# A minibinder against a strand and helix surface of thioredoxin

The binder covers a patch of Chlamydomonadales thioredoxin where short strands meet the C-terminal helix. This surface mixes aromatic and aliphatic side chains with polar groups and a few charges.

Target sequence: MPARPPGAQEIPQLDDQTFYQFLQNNGDKLCVVDYYSDWCGPCQMMNKELDKLVAAFPKRVMFAKMNVGNHPEFGTRQRIRALPTFRLYYKGACVDELTGARPVHLRQMLTHYSLMASIS

Starting binder: DDDPGSVVPKNPNYPRFLITLLRDAARRVEASGSLSAAEKRRRLARLLRATRRRLERYERANA

In silico complex, binder last:
């Protein structure tokens, strides 16, 4: 098991009952939700990249995961059509998304949106 | 220019994000117990100008 960095945010696993509460409770921050399934190889490859991102954005970004393989009706309601999908939320609204395992792009997006949110 | 708003994402929801930032920041300024009315007006004016510049930049980049 890879060791989690000290002080790093644990990445909560959301379900259909906790998803909207997570966004409501963290509306003052940029939220990133990783929509994934257990049978998605690129999703699994992103786990180490997500750990690095958690360490890089410890206070301005809240990370969460949503297993749409285990919650297929929720994935359909959210219109998740490719895995992984990373959606960025601010004040409960989706402000951008990235499909696929593209960690450089994801970091660039998080940098931009979190800086914009912090200077306001 | 060091303005992080100089980066212009192409996604169509970006103007809405900018307006959300403005409203959130303006609410915090209005709720401040430590700022004078004159200070609140100055900060709100700066927020409005910055938001206008970013929206204009978005429109030019996506025209």
């Amino acid at each position: 098991m890879p060791a989690r960095p000290p002080g790093a945010q644990e990445i909560p696993q959301l379900d259909d009952q906790t998803f909207y509460q997570f966004l409501q409770n963290n509306g003052d921050k940029l939220c990133v939700v990783d929509y994934y399934s257990d049978w998605c190889g690129p999703c699994q490859m992103m786990n180490k990249e997500l750990d690095k991102l958690v360490a890089a954005f410890p206070k301005r970004v809240m990370f969460a995961k949503m297993n749409v393989g285990n919650h297929p009706e929720f994935g359909t309601r959210q219109r998740i059509r490719a895995l992984p999908t990373f959606r960025l939320y601010y004040k409960g609204a989706c402000v951008d998304e990235l499909t696929g395992a593209r960690p450089v792009h994801l970091r660039q997006m998080l940098t931009h949106y979190s800086l914009m949110a912090s200077i306001s | 220019d060091d303005d992080p708003g100089s980066v212009v994402p192409k996604n169509p929801n970006y103007p809405r994000f900018l307006i959300t930032l403005l409203r959130d920041a303006a609410r915090r300024v209005e709720a401040s117990g430590s700022l004078s009315a004159a200070e609140k007006r100055r900060r709100l004016a700066r927020l409005l100008r910055a938001t206008r510049r970013r929206l204009e930049r978005y429109e030019r980049a996506n025209a």

All structures and outcomes here are computed, not measured, so the predicted effects on binding may be mistaken.

The binder has 63 residues, so any residue numbered 90 or above is the target's. The binder's N-terminal loop runs along the target helix to D96, helix 1 spans the patch from H112 to Y90 and S120, and helix 2 touches M116. Each trial edits the working design, the best binder so far.

## Helix 1 and the loop leading into it

Trial 1 changes Y to K at position 14 in helix 1, where the tyrosine hydrogen-bonds to the target's H112 and packs against H112 and Y113. Predicted binding is much weaker, and the edit is dropped. No reliable binding arrangement emerges, probably because a flexible, charged lysine cannot replace a flat ring with a precisely placed hydroxyl.

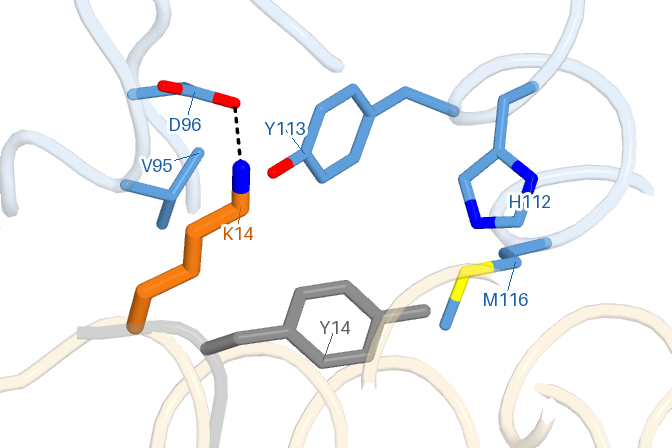
Y to K at position 14 near the target's H112 and Y113, with the old side chain gray, the new one orange and target residues blue. In every panel, a dashed line is a polar contact in that particular model; the text follows the consensus of the predictions, so the two can differ.

Trial 2 makes two edits in helix 1: R to H at position 16 and D to N at position 24. R16 only grazes C94, while D24 hydrogen-bonds to Y90 and forms a salt bridge with K91, against which it also packs. The variant scores below the working design and is set aside. Its placement is uncertain. Losing the charge opposite K91 may matter, but the histidine could equally be responsible.

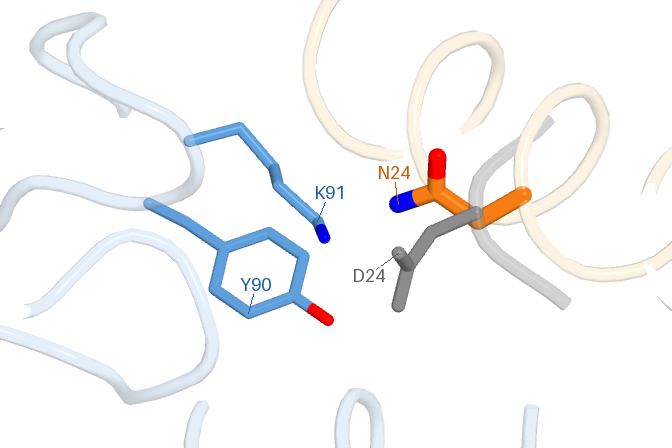
D to N at position 24, with the target's Y90 and K91.

Trial 3 pairs F to E at position 17 with D to V at position 24. F17, in helix 1, sits among Y90, V95, Y113 and M116, and D24 has its polar links to Y90 and K91. The modelled interface deteriorates sharply, so neither edit stays. The binder finds no dependable position. A charge in a hydrophobic pocket and a nonpolar group beside a lysine are both plausible causes.

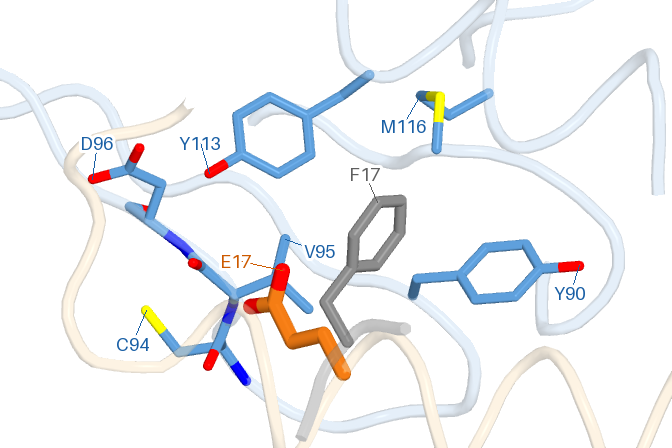
F to E at position 17, laid onto the earlier design's pose, with the target's Y90, V95, Y113 and M116.

Trial 4 changes N to I at position 11, a loop residue that rests on D96 and hydrogen-bonds to D96 and Y113. This is a far poorer predicted binder, and N11 stays. The complex cannot be modelled with confidence, perhaps because the branched isoleucine side chain offers its polar neighbours no hydrogen bonds.

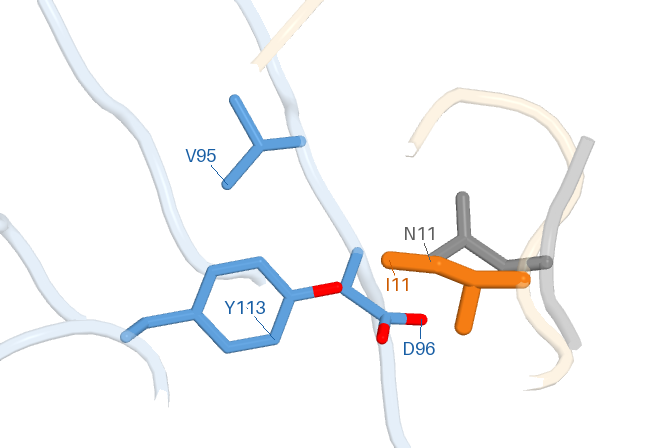
N to I at position 11, laid onto the earlier design's pose, with the target's V95, D96 and Y113.

## Beyond the contact surface

Trial 5 combines S to E at position 34, in a loop, with R to V at position 52, in helix 2. Neither original residue touches the target consistently. The pair scores above the starting binder, and both edits enter the working design. The new residues also make no lasting contact, while N11 loses its hydrogen bond to D96 and R28 keeps only its bond to the backbone of S120. The contacts do not explain the gain.

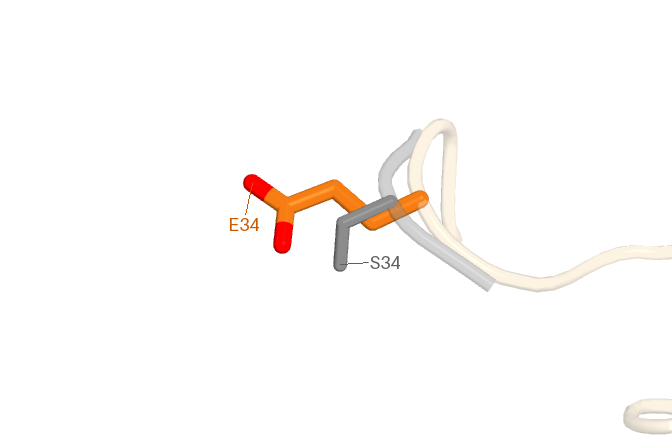
S to E at position 34, with no target residue close enough to be drawn.

## The contact face of helix 1

Trial 6 changes Y to F at position 14, removing just the hydroxyl from the ring that lies against H112 and Y113. Predicted binding becomes much weaker, and the tyrosine is retained. The variant has no trustworthy docked position. Together with the lysine result, this suggests that a ring alone is insufficient and that the hydrogen bond to H112 matters.

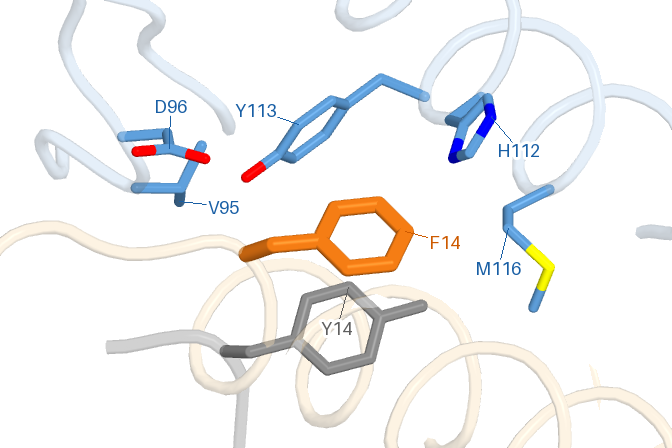
Y to F at position 14, with the target's H112, Y113 and M116.

Trial 7 changes F to T at position 17 and L to K at position 21. These neighbours on helix 1 share Y90 and M116, and L21 also reaches A117 and S120. The variant scores far below the working design and is discarded. How it would sit is unresolved. Both edits put polar groups against a largely hydrophobic surface, and their effects cannot be separated.

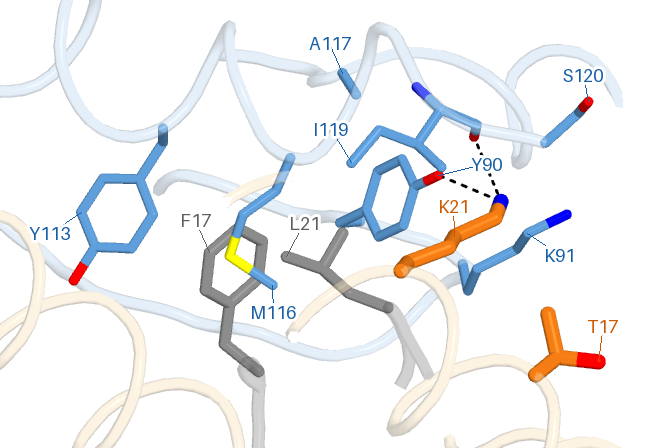
L to K at position 21 and F to T at position 17, with the target's Y90, Y113, M116, A117 and S120.

Trial 8 brings together L to I at position 18 and R to N at position 28, both in helix 1. L18 brushes M116, and R28 hydrogen-bonds to the backbone of S120. The result is a much poorer predicted binder, and both edits are dropped. No convincing complex forms in the model. Asparagine may be too short to reach S120, or the beta-branched isoleucine may disturb the helix.

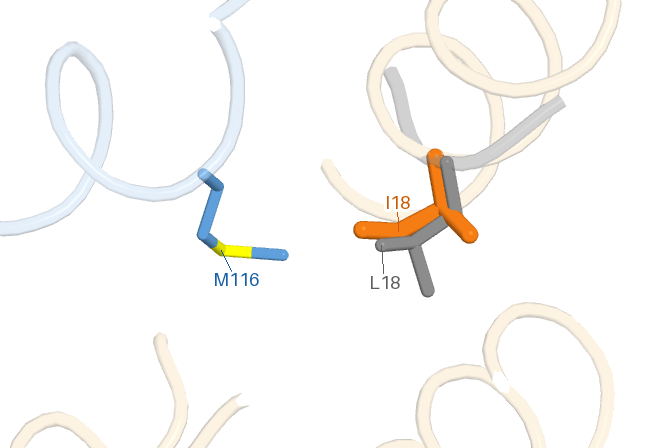
L to I at position 18, with the target's M116.

## The loop beside the target's D96

Trial 9 changes N to K at position 11. In the working design, this asparagine packs against D96 and hydrogen-bonds to Y113 and the backbone of V95. The modelled interface deteriorates greatly, and the lysine is rejected. Despite the acidic D96 nearby, the binder has no well-defined placement, which suggests that a long side chain fits badly here.

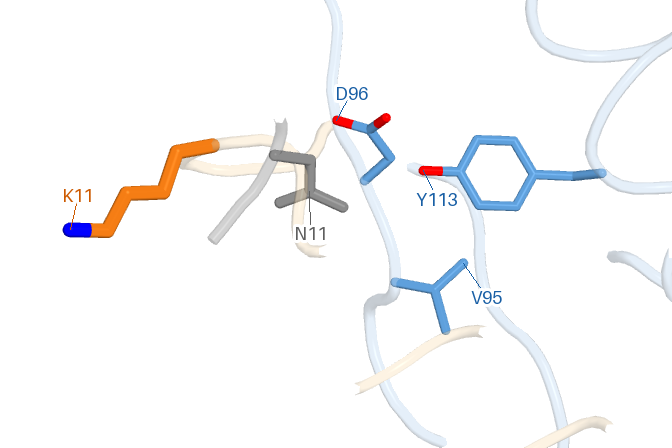
N to K at position 11, laid onto the earlier design's pose, with the target's V95, D96 and Y113.

Trial 10 changes N to S at position 11, at the same junction of V95, D96 and Y113. Predicted binding is much stronger, and S11 joins the working design. Serine keeps the V95 backbone bond and the D96 packing but gives up the bond to Y113. The binder's N13 now packs against C94 and V95 and hydrogen-bonds to the C94 backbone, while D24 stops packing against K91. A smaller polar side chain probably lets this segment settle closer to the target strand.

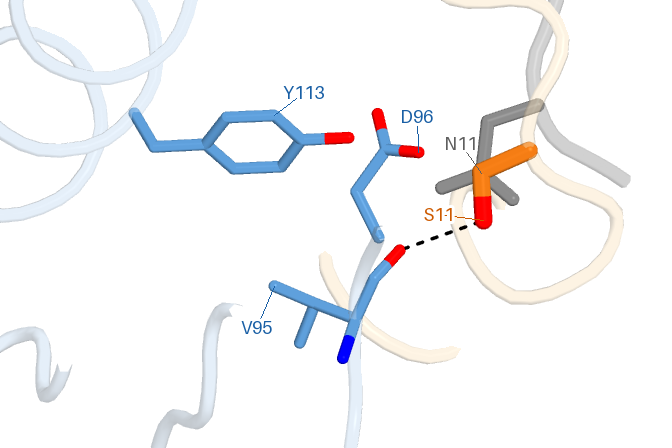
N to S at position 11, with the target's V95, D96 and Y113.

Trial 11 couples S to G at position 6 with S to N at position 11. S6, in the loop, has no regular target contact, while S11 meets V95 and D96. The variant scores well below the working design by a large margin, so both serines remain. G6 makes no lasting contact either. N11 hydrogen-bonds to D96, Y113 and the V95 backbone, and D24 packs against K91 again, but V7 loses its packing on H112 and N13 its packing on C94. Glycine may contribute, yet the result fits trial 10: extra hydrogen bonds need not mean a better fit.

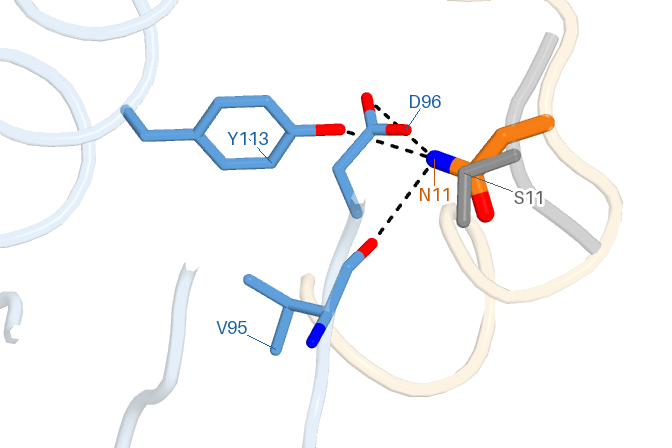
S to N at position 11, with the target's V95, D96 and Y113.

## The pocket between the target's V95 and M116

Trial 12 changes P to K at position 9 and F to I at position 17. P9 lays the loop against H112 and Y113, and F17 occupies the hydrophobic pocket. Predicted binding weakens greatly, and neither edit is kept. The binder's orientation is left in doubt. Lysine may loosen the loop, and isoleucine may fill the pocket less fully than a ring.

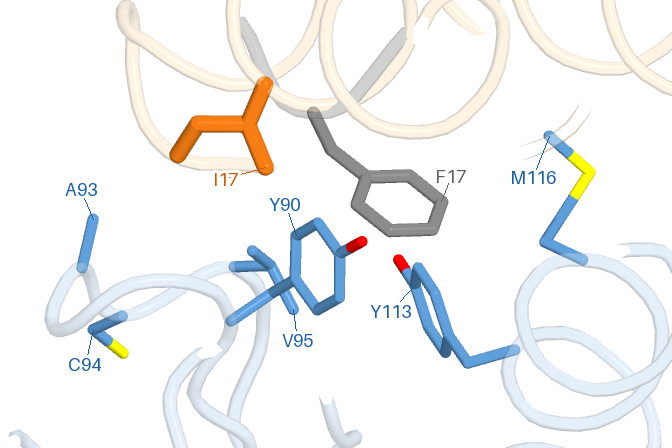
F to I at position 17, with the target's Y90, V95, Y113 and M116.

Trial 13 changes F to A at position 17 alone, removing the ring that touches Y90, V95, Y113 and M116. This variant is a far poorer predicted binder, so F17 stays. It yields no credible bound structure, probably because a methyl group leaves the pocket empty. Here the loss can be assigned to position 17 itself.

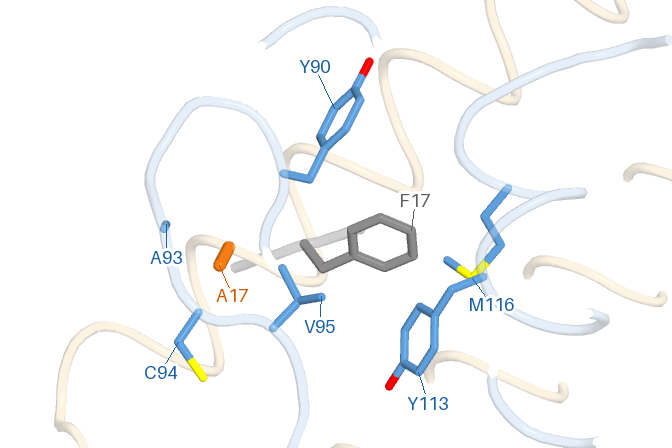
F to A at position 17, with the target's Y90, V95, Y113 and M116.

## Along the target's C-terminal helix

Trial 14 joins G to L at position 5 with D to Q at position 24. G5, in the loop, scarcely meets M116, and D24 forms its salt bridge with K91. The modelled interface improves, and both edits are carried forward. L5 packs against L115, M116 and I119, and Q24 hydrogen-bonds to Y90, K91 and S120. The binder's P4 also gains packing on T111 and a backbone hydrogen bond to H112. Added hydrophobic cover and glutamine's longer reach could each help, though neither is tested alone.

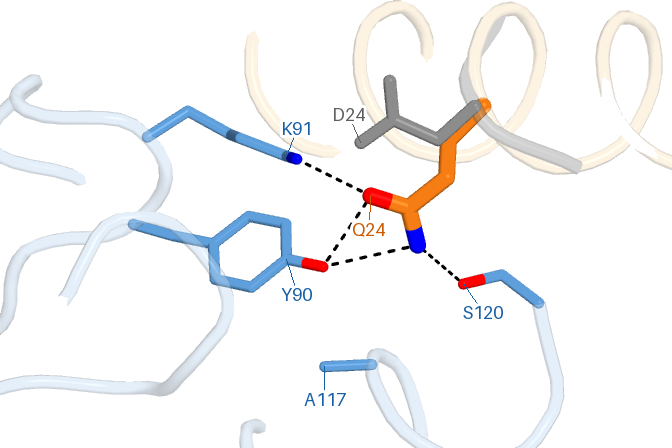
D to Q at position 24, with the target's Y90, K91, A117 and S120.

Trial 15 changes L to W at position 5, where leucine covers L115, M116 and I119. Predicted binding is weaker, and L5 is retained. Tryptophan touches the same residues, so the contacts give no clear reason. Its large, rigid ring may fit less snugly.

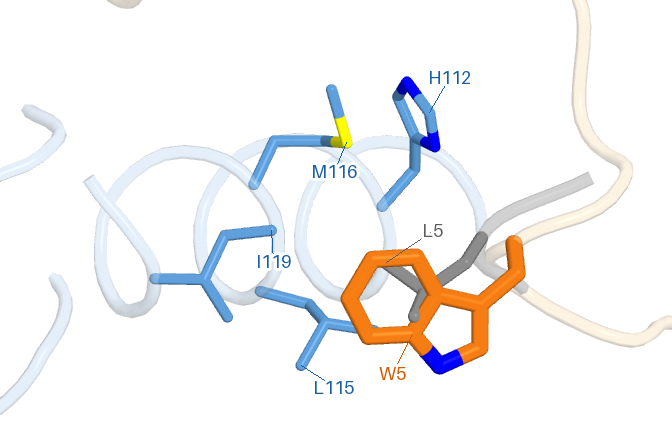
L to W at position 5, with the target's L115, M116 and I119.

Trial 16 changes L to I at position 5 and R to N at position 28, residues that meet the L115, M116 and I119 patch and the S120 backbone, respectively. The variant scores below the working design and is not adopted. I5 reaches only L115, N28 hardly meets S120, and Q24 loses its hydrogen bonds to Y90 and S120. Both new side chains seem to fall short, so either could account for the loss.

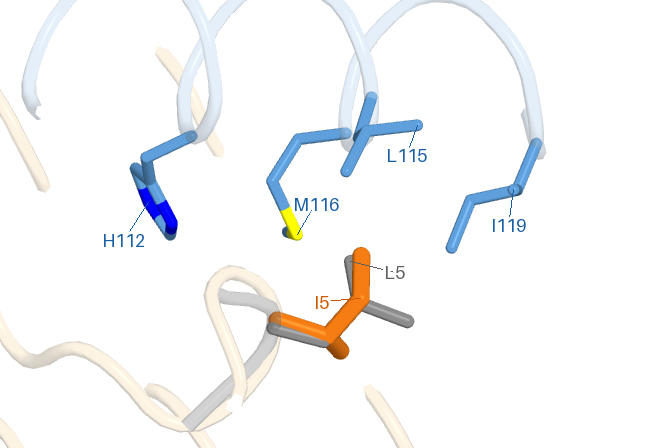
L to I at position 5, with the target's L115, M116 and I119.

## The interface as a whole

The best design is the one from trial 14, carrying L5, S11, Q24, E34 and V52. It is a far better predicted binder than the start, and its interface is modelled with confidence.

Final binder: DDDPLSVVPKSPNYPRFLITLLRQAARRVEASGELSAAEKRRRLARLLRATVRRLERYERANA

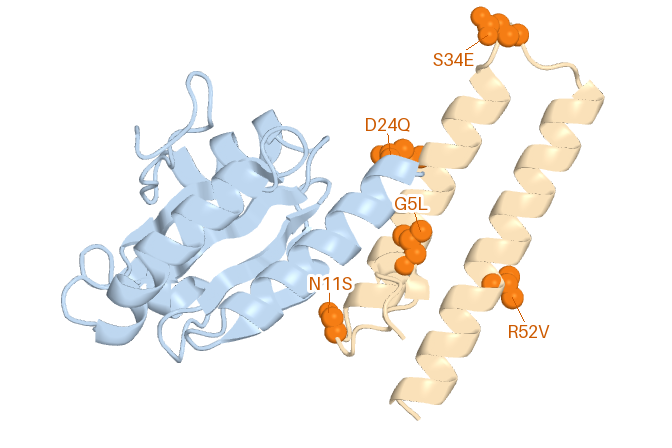
The final complex, with the target pale blue, the binder pale orange and side chains that differ from the start as orange spheres.

The predictions favor a hydrophobic centre, with F17 among the target's Y90, V95, Y113 and M116 and L21 beside it. They favor tyrosine at position 14, with its hydroxyl bonded to H112, and a small polar serine at position 11, which appears to let N13 meet the target strand. At position 5, leucine suits the L115, M116 and I119 patch better than tryptophan. Long polar side chains, Q24 and R28, serve the rim around Y90, K91 and S120, although the evidence for them and for L21 comes from paired edits.

The models argue against shrinking the ring at position 17, removing the hydroxyl at 14, or placing bulky residues at 11. Charges in the hydrophobic centre and a shorter side chain at 28 also look unfavorable, with less certainty.